The target is a type II toxin-antitoxin system RelE/ParE family toxin from the Parcubacteria group.

Target sequence: MDKMLKFLRKLSKKELKKMLQVIDDIERGNISHLDVKRLSGHTNIFRVRVGDIRILYIRSKTEYRLVRIERRSDTTYNL

Starting antibody Fv, with heavy and light chains each numbered sequentially: VH: QVQLQQSGPELVRPGVSVKISCKGSGYNFISQYLHWVKQSHAESLEWIGVIHLANGNTNYNQKFKDKATMTVDISSSTAYLELARLTSEDSAIYYCARSRGVTRPFEYWGQGTLVTVSS VL: DIVMTQTPKFLLVSAGDKVTITCKASQSVDILLTWYQQKPGQSPKLLIYYARVQYTGVPDRFTGSGYGTDFTFTISTVQAEDLAVYFCQQNYSIPTTFGGGTKVEIK

Structure prediction before any mutation:
Amino acid sequence: MDKMLKFLRKLSKKELKKMLQVIDDIERGNISHLDVKRLSGHTNIFRVRVGDIRILYIRSKTEYRLVRIERRSDTTYNL
Amino acid sequence: QVQLQQSGPELVRPGVSVKISCKGSGYNFISQYLHWVKQSHAESLEWIGVIHLANGNTNYNQKFKDKATMTVDISSSTAYLELARLTSEDSAIYYCARSRGVTRPFEYWGQGTLVTVSS
Amino acid sequence: DIVMTQTPKFLLVSAGDKVTITCKASQSVDILLTWYQQKPGQSPKLLIYYARVQYTGVPDRFTGSGYGTDFTFTISTVQAEDLAVYFCQQNYSIPTTFGGGTKVEIK
């Protein structure tokens, strides 16, 4: 939570509005229009690309849960 | 579209209990946190607590732990707030509201239930 | 508990005026600050969340700003239908707490 709040705080107003709309789509399960890939080595963790921002979420039977939001880089991030 | 429908007004005597309800319609399974909020007068909103609609887990404002009991009927998506040992200080409008999480805004609000405690 | 101090308590303004409402938290709430509008006889309605993000369908004249302890809500050009009580709320810690409200009237 603290890392996610710090990331959201640094976004421009336009970026934040767009990001929150994408998060809303993920949470509603409306993901067919999103650039979604399953995280390698995990069966239930997915990532969504939005420009240079990456959103990681867990998919379960009853909900989609956000794990992390970060800017993409050439480096690999561990969970 | 999510709509929250609360039970009607209650006029009760001091010392009794009241149980009010909040039923959701429109299918929105993502806003699973149902909050109860007390409005004693136009400028006083107090959070009573939250109940998770899928599992019934609760978290209470300590101020209300001995006053309020929150329950849910998961099959009907109906939440309940029971207020015990009513006094005139319990007279208020009680709202239910739904959010997607503890740190998330209250997106949907019921119409409110007026509880009047009169001697 | 985090105390939310909201000022002013009352504003009487003319249509077209700029309205500014301040909310101060007793300790940092980061960006987890929400603004609601409650028109007479109605339940609260979500306007602004995360201090600065307009909820869906909220007119552009409603804006928010701030971080930490000091937050501002603004109506850039107030309209007659904006007559309401406005509340801030922190969602940073339990219990979540509300400001005392600001009643806005249009003369």
């Amino acid at each position: 939570m603290d890392k996610m709040l710090k990331f959201l705080r640094k976004l421009s107003k336009k970026e934040l509005k767009k990001m929150l709309q994408v998060i809303d789509d993920i949470e509603r399960g409306n993901i067919s229009h999103l650039d979604v890939k399953r995280l390698s080595g995990h069966t239930n963790i997915f990532r969504v690309r939005v420009g240079d921002i990456r959103i990681l979420y867990i998919r379960s039977k009853t909900e989609y849960r956000l794990v992390r939001i970060e800017r993409r880089s050439d480096t690999t991030y561990n969970l | 579209q999510v709509q929250l429908q609360q039970s009607g007004p209650e006029l009760v005597r001091p010392g009794v209990s009241v149980k009010i309800s909040c039923k959701g319609s429109g299918y929105n399974f993502i806003s699973q946190y149902l909050h109860w909020v007390k409005q004693s007068h136009a400028e006083s909103l107090e959070w009573i607590g939250v109940i998770h609609l899928a599992n019934g887990n609760t978290n209470y404002n300590q101020k209300f732990k001995d006053k309020a009991t929150m329950t849910v009927d998961i099959s009907s998506s109906t939440a309940y707030l029971e207020l015990a040992r009513l006094t005139s200080e319990d007279s208020a409008i009680y709202y239910c509201a739904r959010s997607r999480g503890v740190t998330r805004p209250f997106e949907y609000w019921g119409q409110g239930t007026l509880v009047t405690v009169s001697s | 508990d985090i105390v939310m101090t909201q000022t002013p308590k009352f504003l009487l303004v003319s249509a077209g005026d700029k309205v500014t409402i301040t909310c101060k938290a007793s300790q940092s709430v980061d960006i987890l600050l929400t603004w609601y509008q409650q028109k007479p006889g109605q339940s609260p309605k979500l306007l602004i969340y995360y201090a600065r993000v307009q909820y869906t369908g909220v007119p552009d004249r409603f804006t928010g700003s701030g971080y930490g302890t000091d937050f501002t809500f603004t109506i850039s050009t107030v309209q007659a239908e904006d007559l309401a009580v406005y509340f801030c709320q922190q969602n940073y810690s339990i219990p979540t707490t509300f400001g005392g409200g600001t009643k806005v009237e249009i003369k």

Every structure here, and every gain or loss in binding, is computed rather than measured.

## Mutant 1

Problem: Is the target predicted to be bound less tightly with arginine in place of heavy Gly101 and lysine in place of light Arg52?

Solution: No, more tightly, the prediction says. Glycine made no steady contact, whereas Arg101 forms a salt bridge with target Glu27, and heavy Arg104 switches from Glu27 to target Asp24. Light Lys52 keeps a hydrogen bond to the backbone of target Leu11, loses one to Leu8 and adds contact with Lys13. Extra positive charge plausibly suits the acidic helix, though neither substitution is tested alone. This mutant becomes the reference, the design to beat.

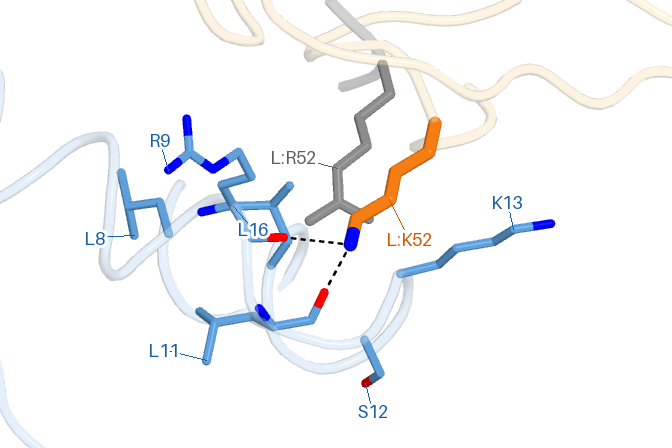
Lysine in place of light Arg52 near target Leu8, Leu11, Lys13 and Leu16, with the old side chain gray, the new one orange and the target blue. Throughout, dashed lines are the polar contacts of just the one model drawn; a bond that most other predictions lack is treated as absent in the text.

## Mutant 2

Problem: May I ask whether phenylalanine in place of both light Leu32 and light Tyr50 loosens the modelled hold?

Solution: Yes, the predicted hold is greatly reduced. Leu32 rested against target Leu5, and Tyr50 against Leu16 and Leu20. No reliable pose emerges, so crowding by the larger residue at 32 is only a guess.

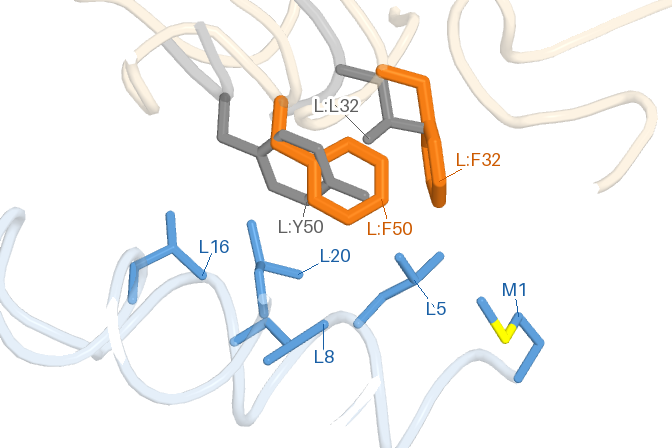
Phenylalanine at light 32 and 50, near target Leu5, Leu16 and Leu20.

## Mutant 3

Problem: Would tryptophan in place of light Asp30 and phenylalanine in place of light Tyr55 be a step backward?

Solution: Yes, predicted binding worsens sharply, and the pose is uncertain. Tyr55 had no steady contact, but Asp30 touched target Leu5 and paired with Arg9. Tryptophan cannot supply that salt bridge, which may explain the loss.

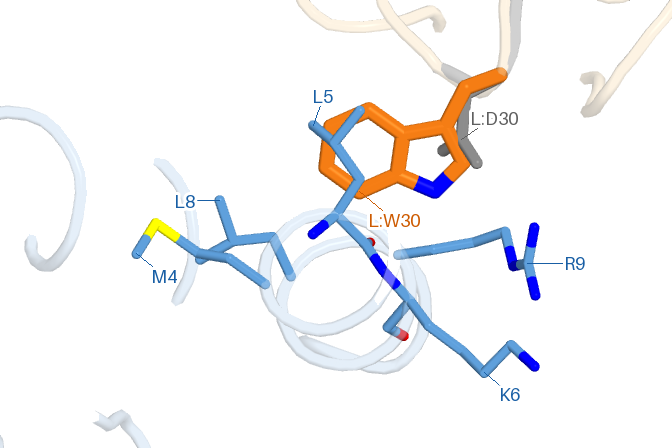
Tryptophan in place of light Asp30, overlaid on the earlier pose near target Leu5 and Arg9.

## Mutant 4

Problem: Is the target expected to be bound less tightly with isoleucine in place of light Asp30 and alanine in place of light Lys52?

Solution: Yes, it is predicted to be held far less tightly, with no dependable pose. Isoleucine has no charge to offer target Arg9, and alanine lacks lysine's reach toward Leu11, Lys13 and Leu16. Either could matter.

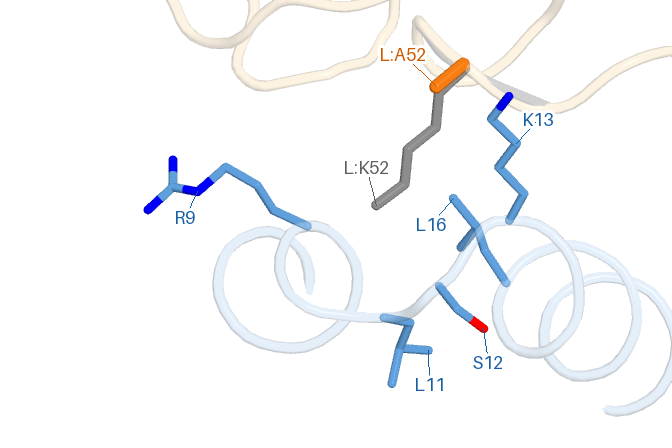
Alanine in place of light Lys52, overlaid on the earlier pose near target Leu11, Lys13 and Leu16.

## Mutant 5

Problem: Does the predicted hold suffer with lysine in place of heavy Arg100, asparagine in place of heavy Arg104 and light Lys52, and methionine in place of light Tyr92?

Solution: Yes, the computed hold is much weaker. Both arginines met target Asp24, Arg104 through a salt bridge, and Lys52 bonded to Leu11, while Tyr92 only grazed the target. Losing two positive charges may hurt, but without a trustworthy pose the cause stays open.

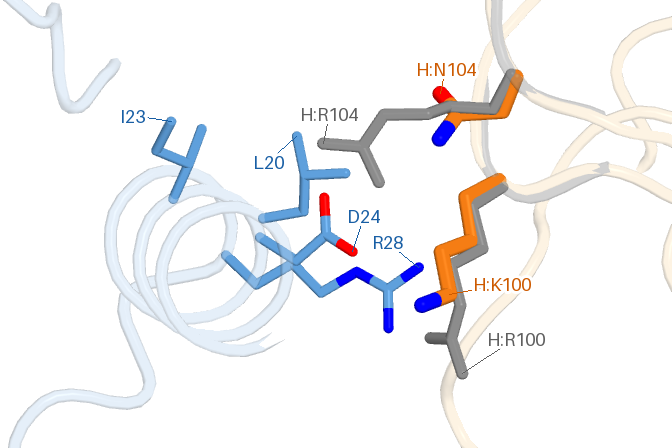
Lysine in place of heavy Arg100 and asparagine in place of heavy Arg104, overlaid on the earlier pose near target Asp24 and Arg28.

## Mutant 6

Problem: Is it a setback to put tyrosine in place of light Leu32, arginine in place of light Tyr49 and asparagine in place of light Lys52?

Solution: Yes, a large predicted one, again without a settled pose. All three original residues touched target leucines: Leu5, Leu20 and Leu16, respectively. The replacements may fit this greasy surface poorly.

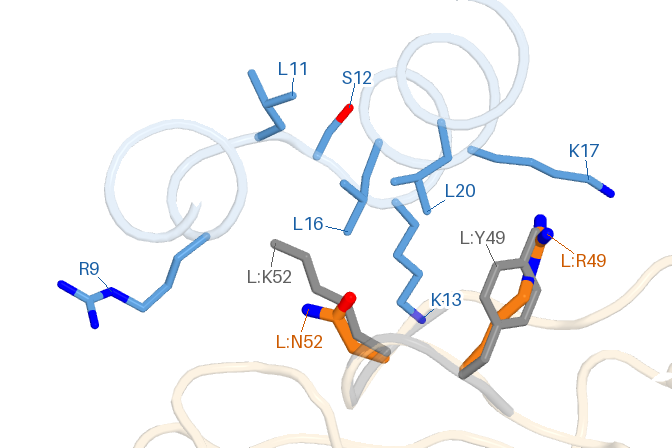
Arginine at light 49 and asparagine at light 52, overlaid on the earlier pose near target Leu11, Leu16 and Leu20.

## Mutant 7

Problem: Will computed binding be looser with tyrosine in place of heavy His52 and phenylalanine in place of light Tyr50?

Solution: No, it is predicted to be tighter. Heavy 52 has no steady contact before or after, and Phe50 keeps target Leu20 but loses Leu16, so the contacts do not explain the gain. Phe50 being tolerated here casts suspicion on Phe32 in mutant 2. This is the new reference.

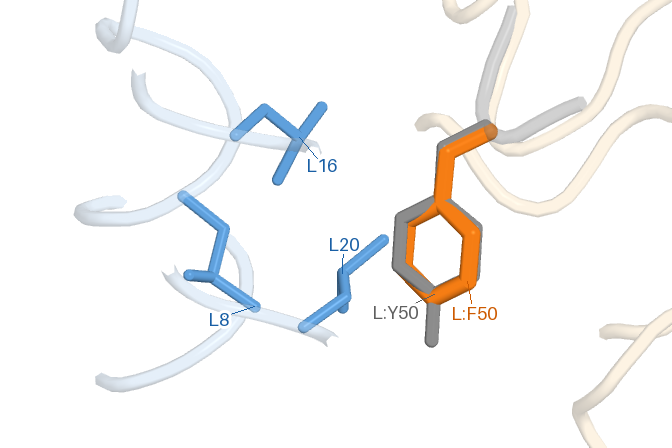
Phenylalanine in place of light Tyr50, near target Leu8, Leu16 and Leu20.

## Mutant 8

Problem: If you don't mind my asking, is the modelled hold reduced by glycine in place of heavy Arg101, asparagine in place of heavy Thr103 and leucine in place of light Lys52?

Solution: Yes, severely, by the prediction, and no clear pose forms. Thr103 had no steady contact, but the other substitutions remove the side chains that bridged to target Glu27 and bonded to Leu11, the likelier causes.

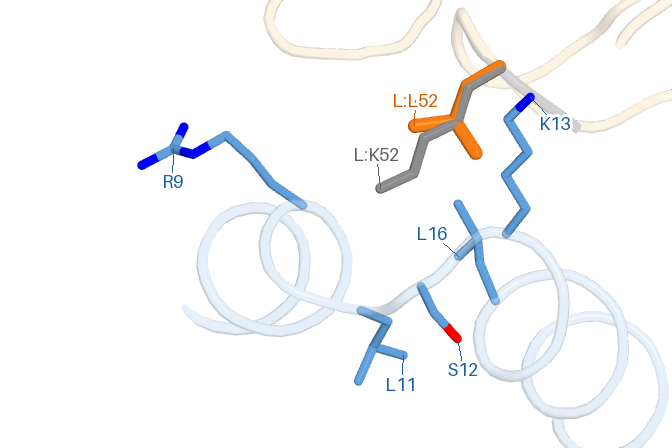
Leucine in place of light Lys52, overlaid on the earlier pose near target Leu11 and Lys13.

## Mutant 9

Problem: Would asparagine in place of heavy Arg101, alanine in place of heavy Arg104 and light Tyr92, and phenylalanine in place of light Tyr55 set the binder back?

Solution: Yes, modelled binding falls steeply. Asn101 merely brushes target Glu27, and Ala104 makes no steady contact with Asp24. The tyrosines had only faint contacts to give up, so the two lost salt bridges probably matter more.

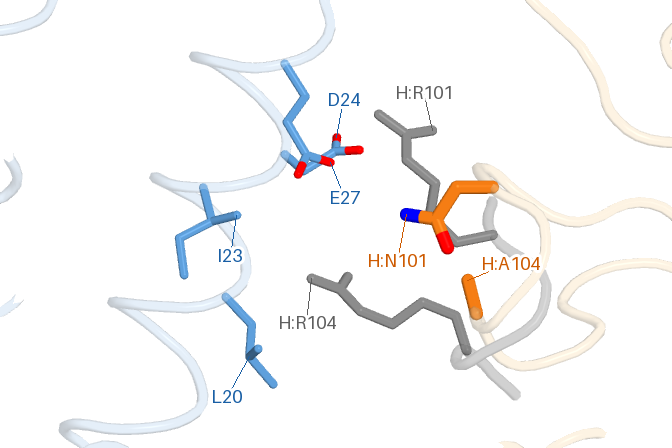
Asparagine at heavy 101 and alanine at heavy 104, near target Asp24 and Glu27.

## Mutant 10

Problem: Is the target predicted to be held less tightly with methionine in place of light Ile31 and arginine in place of light Tyr55?

Solution: Yes, much less tightly, as computed. Met31 keeps contact with target Arg9 but loses Leu8. Arg55, like the tyrosine, only skims target Lys17, yet brings a like charge toward it. Poorer packing or repulsion could be responsible.

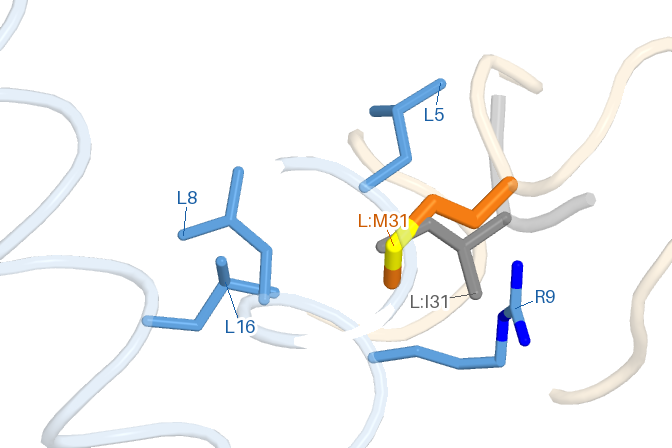
Methionine in place of light Ile31, near target Leu8 and Arg9.

## Mutant 11

Problem: May I ask whether phenylalanine in place of heavy Val102, isoleucine in place of heavy Thr103 and tyrosine in place of light Phe50 weaken the computed hold?

Solution: No, the predicted hold becomes firmer. Neither heavy position, both in CDR-H3, had a steady contact. In a shifted pose, Phe102 nestles against target Met1, Met4, Leu8, Ile23 and Leu66, Ile103 lies against Leu20, Ile23 and Asp24, and both backbones hydrogen-bond to Glu27. Light Tyr50 stays on Leu20.

Heavy Ile30 gains contact with target Glu63 and Tyr64, while heavy Arg101 and Arg104 lose their salt bridges to Glu27 and Asp24. Burying hydrophobic surface apparently more than compensates. This becomes the reference.

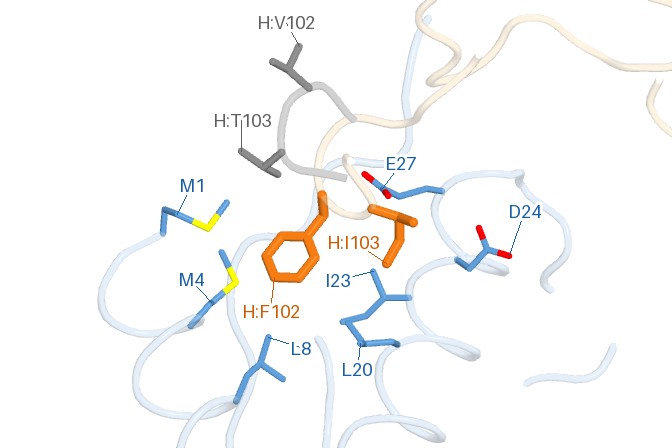
Phenylalanine at heavy 102 and isoleucine at heavy 103, with the old binder overlaid on the new pose near target Met4, Leu8, Leu20, Ile23 and Glu27.

## Mutant 12

Problem: Would glycine in place of heavy Ile30 and aspartate in place of heavy Phe102 be a step backward?

Solution: Yes, a long one in the prediction. Gly30 loses target Thr62, Glu63 and Tyr64, Asp102 loses all of the ring's contacts, and the pose moves. A carboxylate presumably suits the hydrophobic patch badly, and glycine has no side chain to pack.

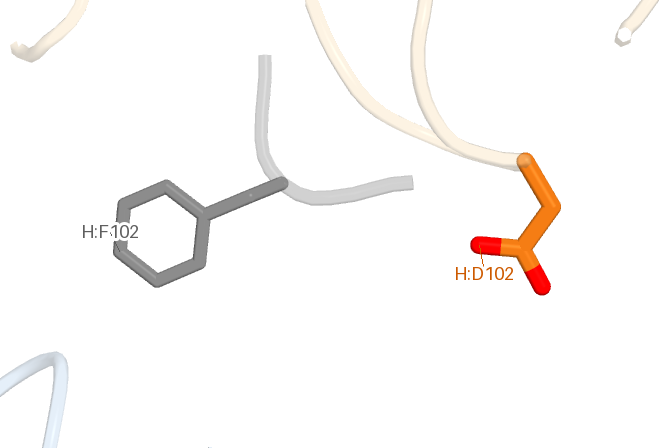
Aspartate in place of heavy Phe102, with the old binder overlaid on the new pose and no target residue near enough to draw.

## Mutant 13

Problem: Is predicted binding looser with, in the heavy chain, tryptophan in place of Ile30, glutamate in place of Ser31, histidine in place of Arg100 and tyrosine in place of Phe102?

Solution: Yes, it is expected to be far looser. Trp30 has no steady contact, and Glu31 loses serine's hydrogen bonds to target Glu27, Thr62 and Tyr64. His100 trades the Asp24 salt bridge for hydrogen bonds to Asp24 and Arg28. Tyr102 retains only Ile23 and Leu66, perhaps because its hydroxyl resists burial, though no single substitution can be blamed.

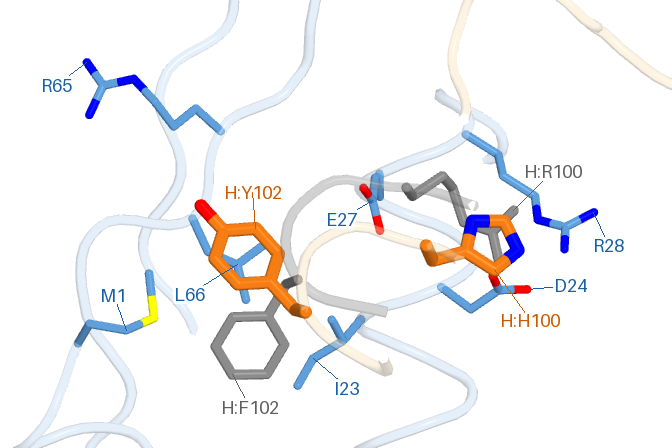
Histidine at heavy 100 and tyrosine at heavy 102, near target Ile23, Asp24, Arg28 and Leu66.

## Mutant 14

Problem: Is the hold expected to slacken with, in the heavy chain, proline in place of Ser31, glutamate in place of Arg100 and histidine in place of Phe102?

Solution: Yes, the modelled hold is greatly reduced. Pro31 and His102 make no steady contact, and the pose shifts. Glu100 pairs with target Arg28 instead of Asp24, and heavy Arg101 and Arg104 regain their earlier salt bridges. Charge pairs seem a poor exchange for the lost packing and hydrogen bonds.

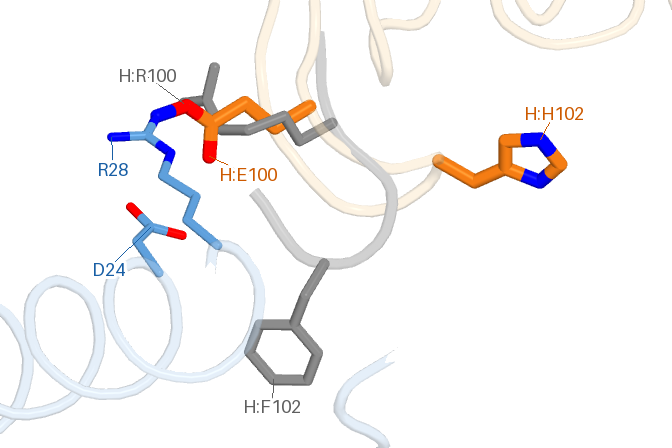
Glutamate at heavy 100 and histidine at heavy 102, with the old binder overlaid on the new pose near target Asp24 and Arg28.

## Mutant 15

Problem: Would alanine in place of heavy Pro105, leucine in place of heavy Glu107, phenylalanine in place of light Tyr55 and threonine in place of light Pro95 be a step backward?

Solution: No, a predicted step forward. Only position 107 touches the target. The glutamate paired with target Arg28 but sat near the like-charged Asp24, which leucine just grazes. Relieving that repulsion may help, though the other three could act indirectly. All four enter the reference.

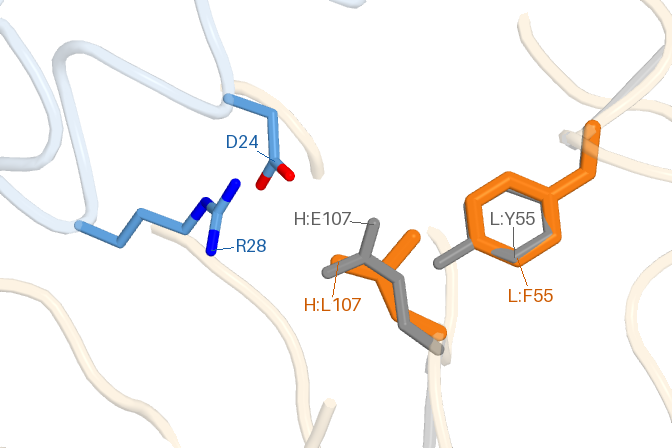
Leucine at heavy 107 and phenylalanine at light 55, shown with target Asp24 and Arg28.

## Mutant 16

Problem: Is the target predicted to be bound less tightly with leucine in place of heavy Ile30, arginine in place of heavy Ser31, aspartate in place of light Leu32 and glycine in place of light Lys52?

Solution: Yes, far less tightly, as computed. The pose shifts, and Leu30 and Arg31 all but lose target Thr62, Glu63 and Tyr64. Asp32 swaps packing on Leu5 for a salt bridge with Arg9, and Gly52 has only a backbone hydrogen bond to Lys13. These new polar contacts apparently cannot replace the close fit.

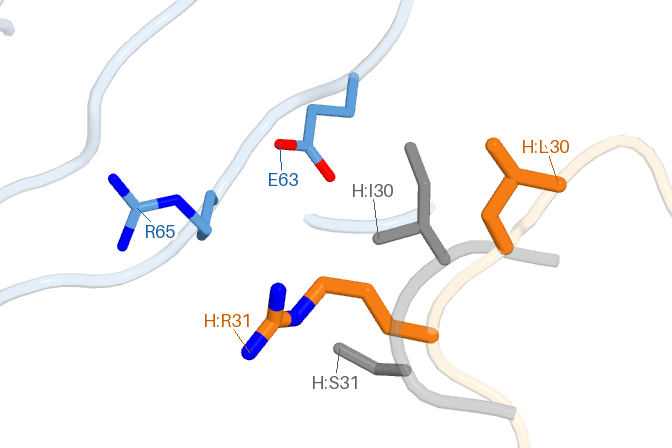
Leucine at heavy 30 and arginine at heavy 31, with the old binder overlaid on the new pose near target Glu63 and Arg65.

## What the target wants

Mutant 15 is the best design overall, with a confidently modelled interface and predicted binding far better than the start.

Final sequence: VH: QVQLQQSGPELVRPGVSVKISCKGSGYNFISQYLHWVKQSHAESLEWIGVIYLANGNTNYNQKFKDKATMTVDISSSTAYLELARLTSEDSAIYYCARSRRFIRAFLYWGQGTLVTVSS VL: DIVMTQTPKFLLVSAGDKVTITCKASQSVDILLTWYQQKPGQSPKLLIYYAKVQFTGVPDRFTGSGYGTDFTFTISTVQAEDLAVYFCQQNYSITTTFGGGTKVEIK

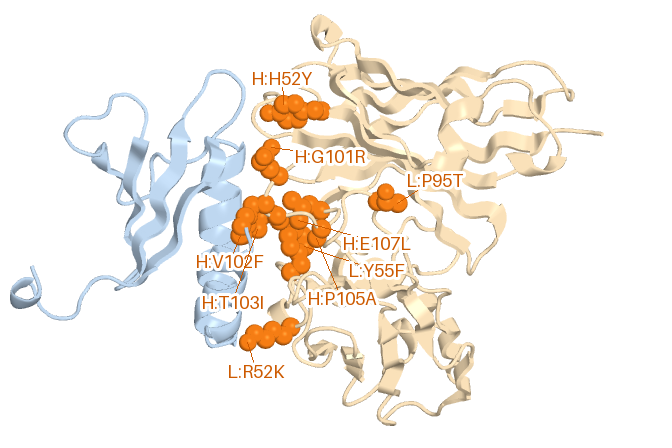
The final complex, with the target pale blue, the binder pale orange and side chains that differ from the start as orange spheres.

The predictions favor hydrophobic side chains in CDR-H3: heavy Phe102 for the patch around target Met4, Leu8, Ile23 and Leu66, and heavy Ile103 beside Leu20. Around these, they favor heavy Ile30 and a small, polar Ser31 against target Thr62 to Tyr64, with heavy Arg100 and Arg101 pairing with Asp24 and Glu63.

In the light chain, they favor Asp30 opposite target Arg9, aliphatic Ile31 and Leu32 against Leu8 and Leu5, aromatic rings at 49 and 50 over Leu20, and a long, basic residue at 52 reaching the Leu11 backbone.

They disfavor polar or charged residues at heavy 102, bulky or rigid ones at heavy 31, neutral ones at light 30 and 52, and possibly an acid at heavy 107. Since every mutant combines substitutions, each of these preferences is an inference.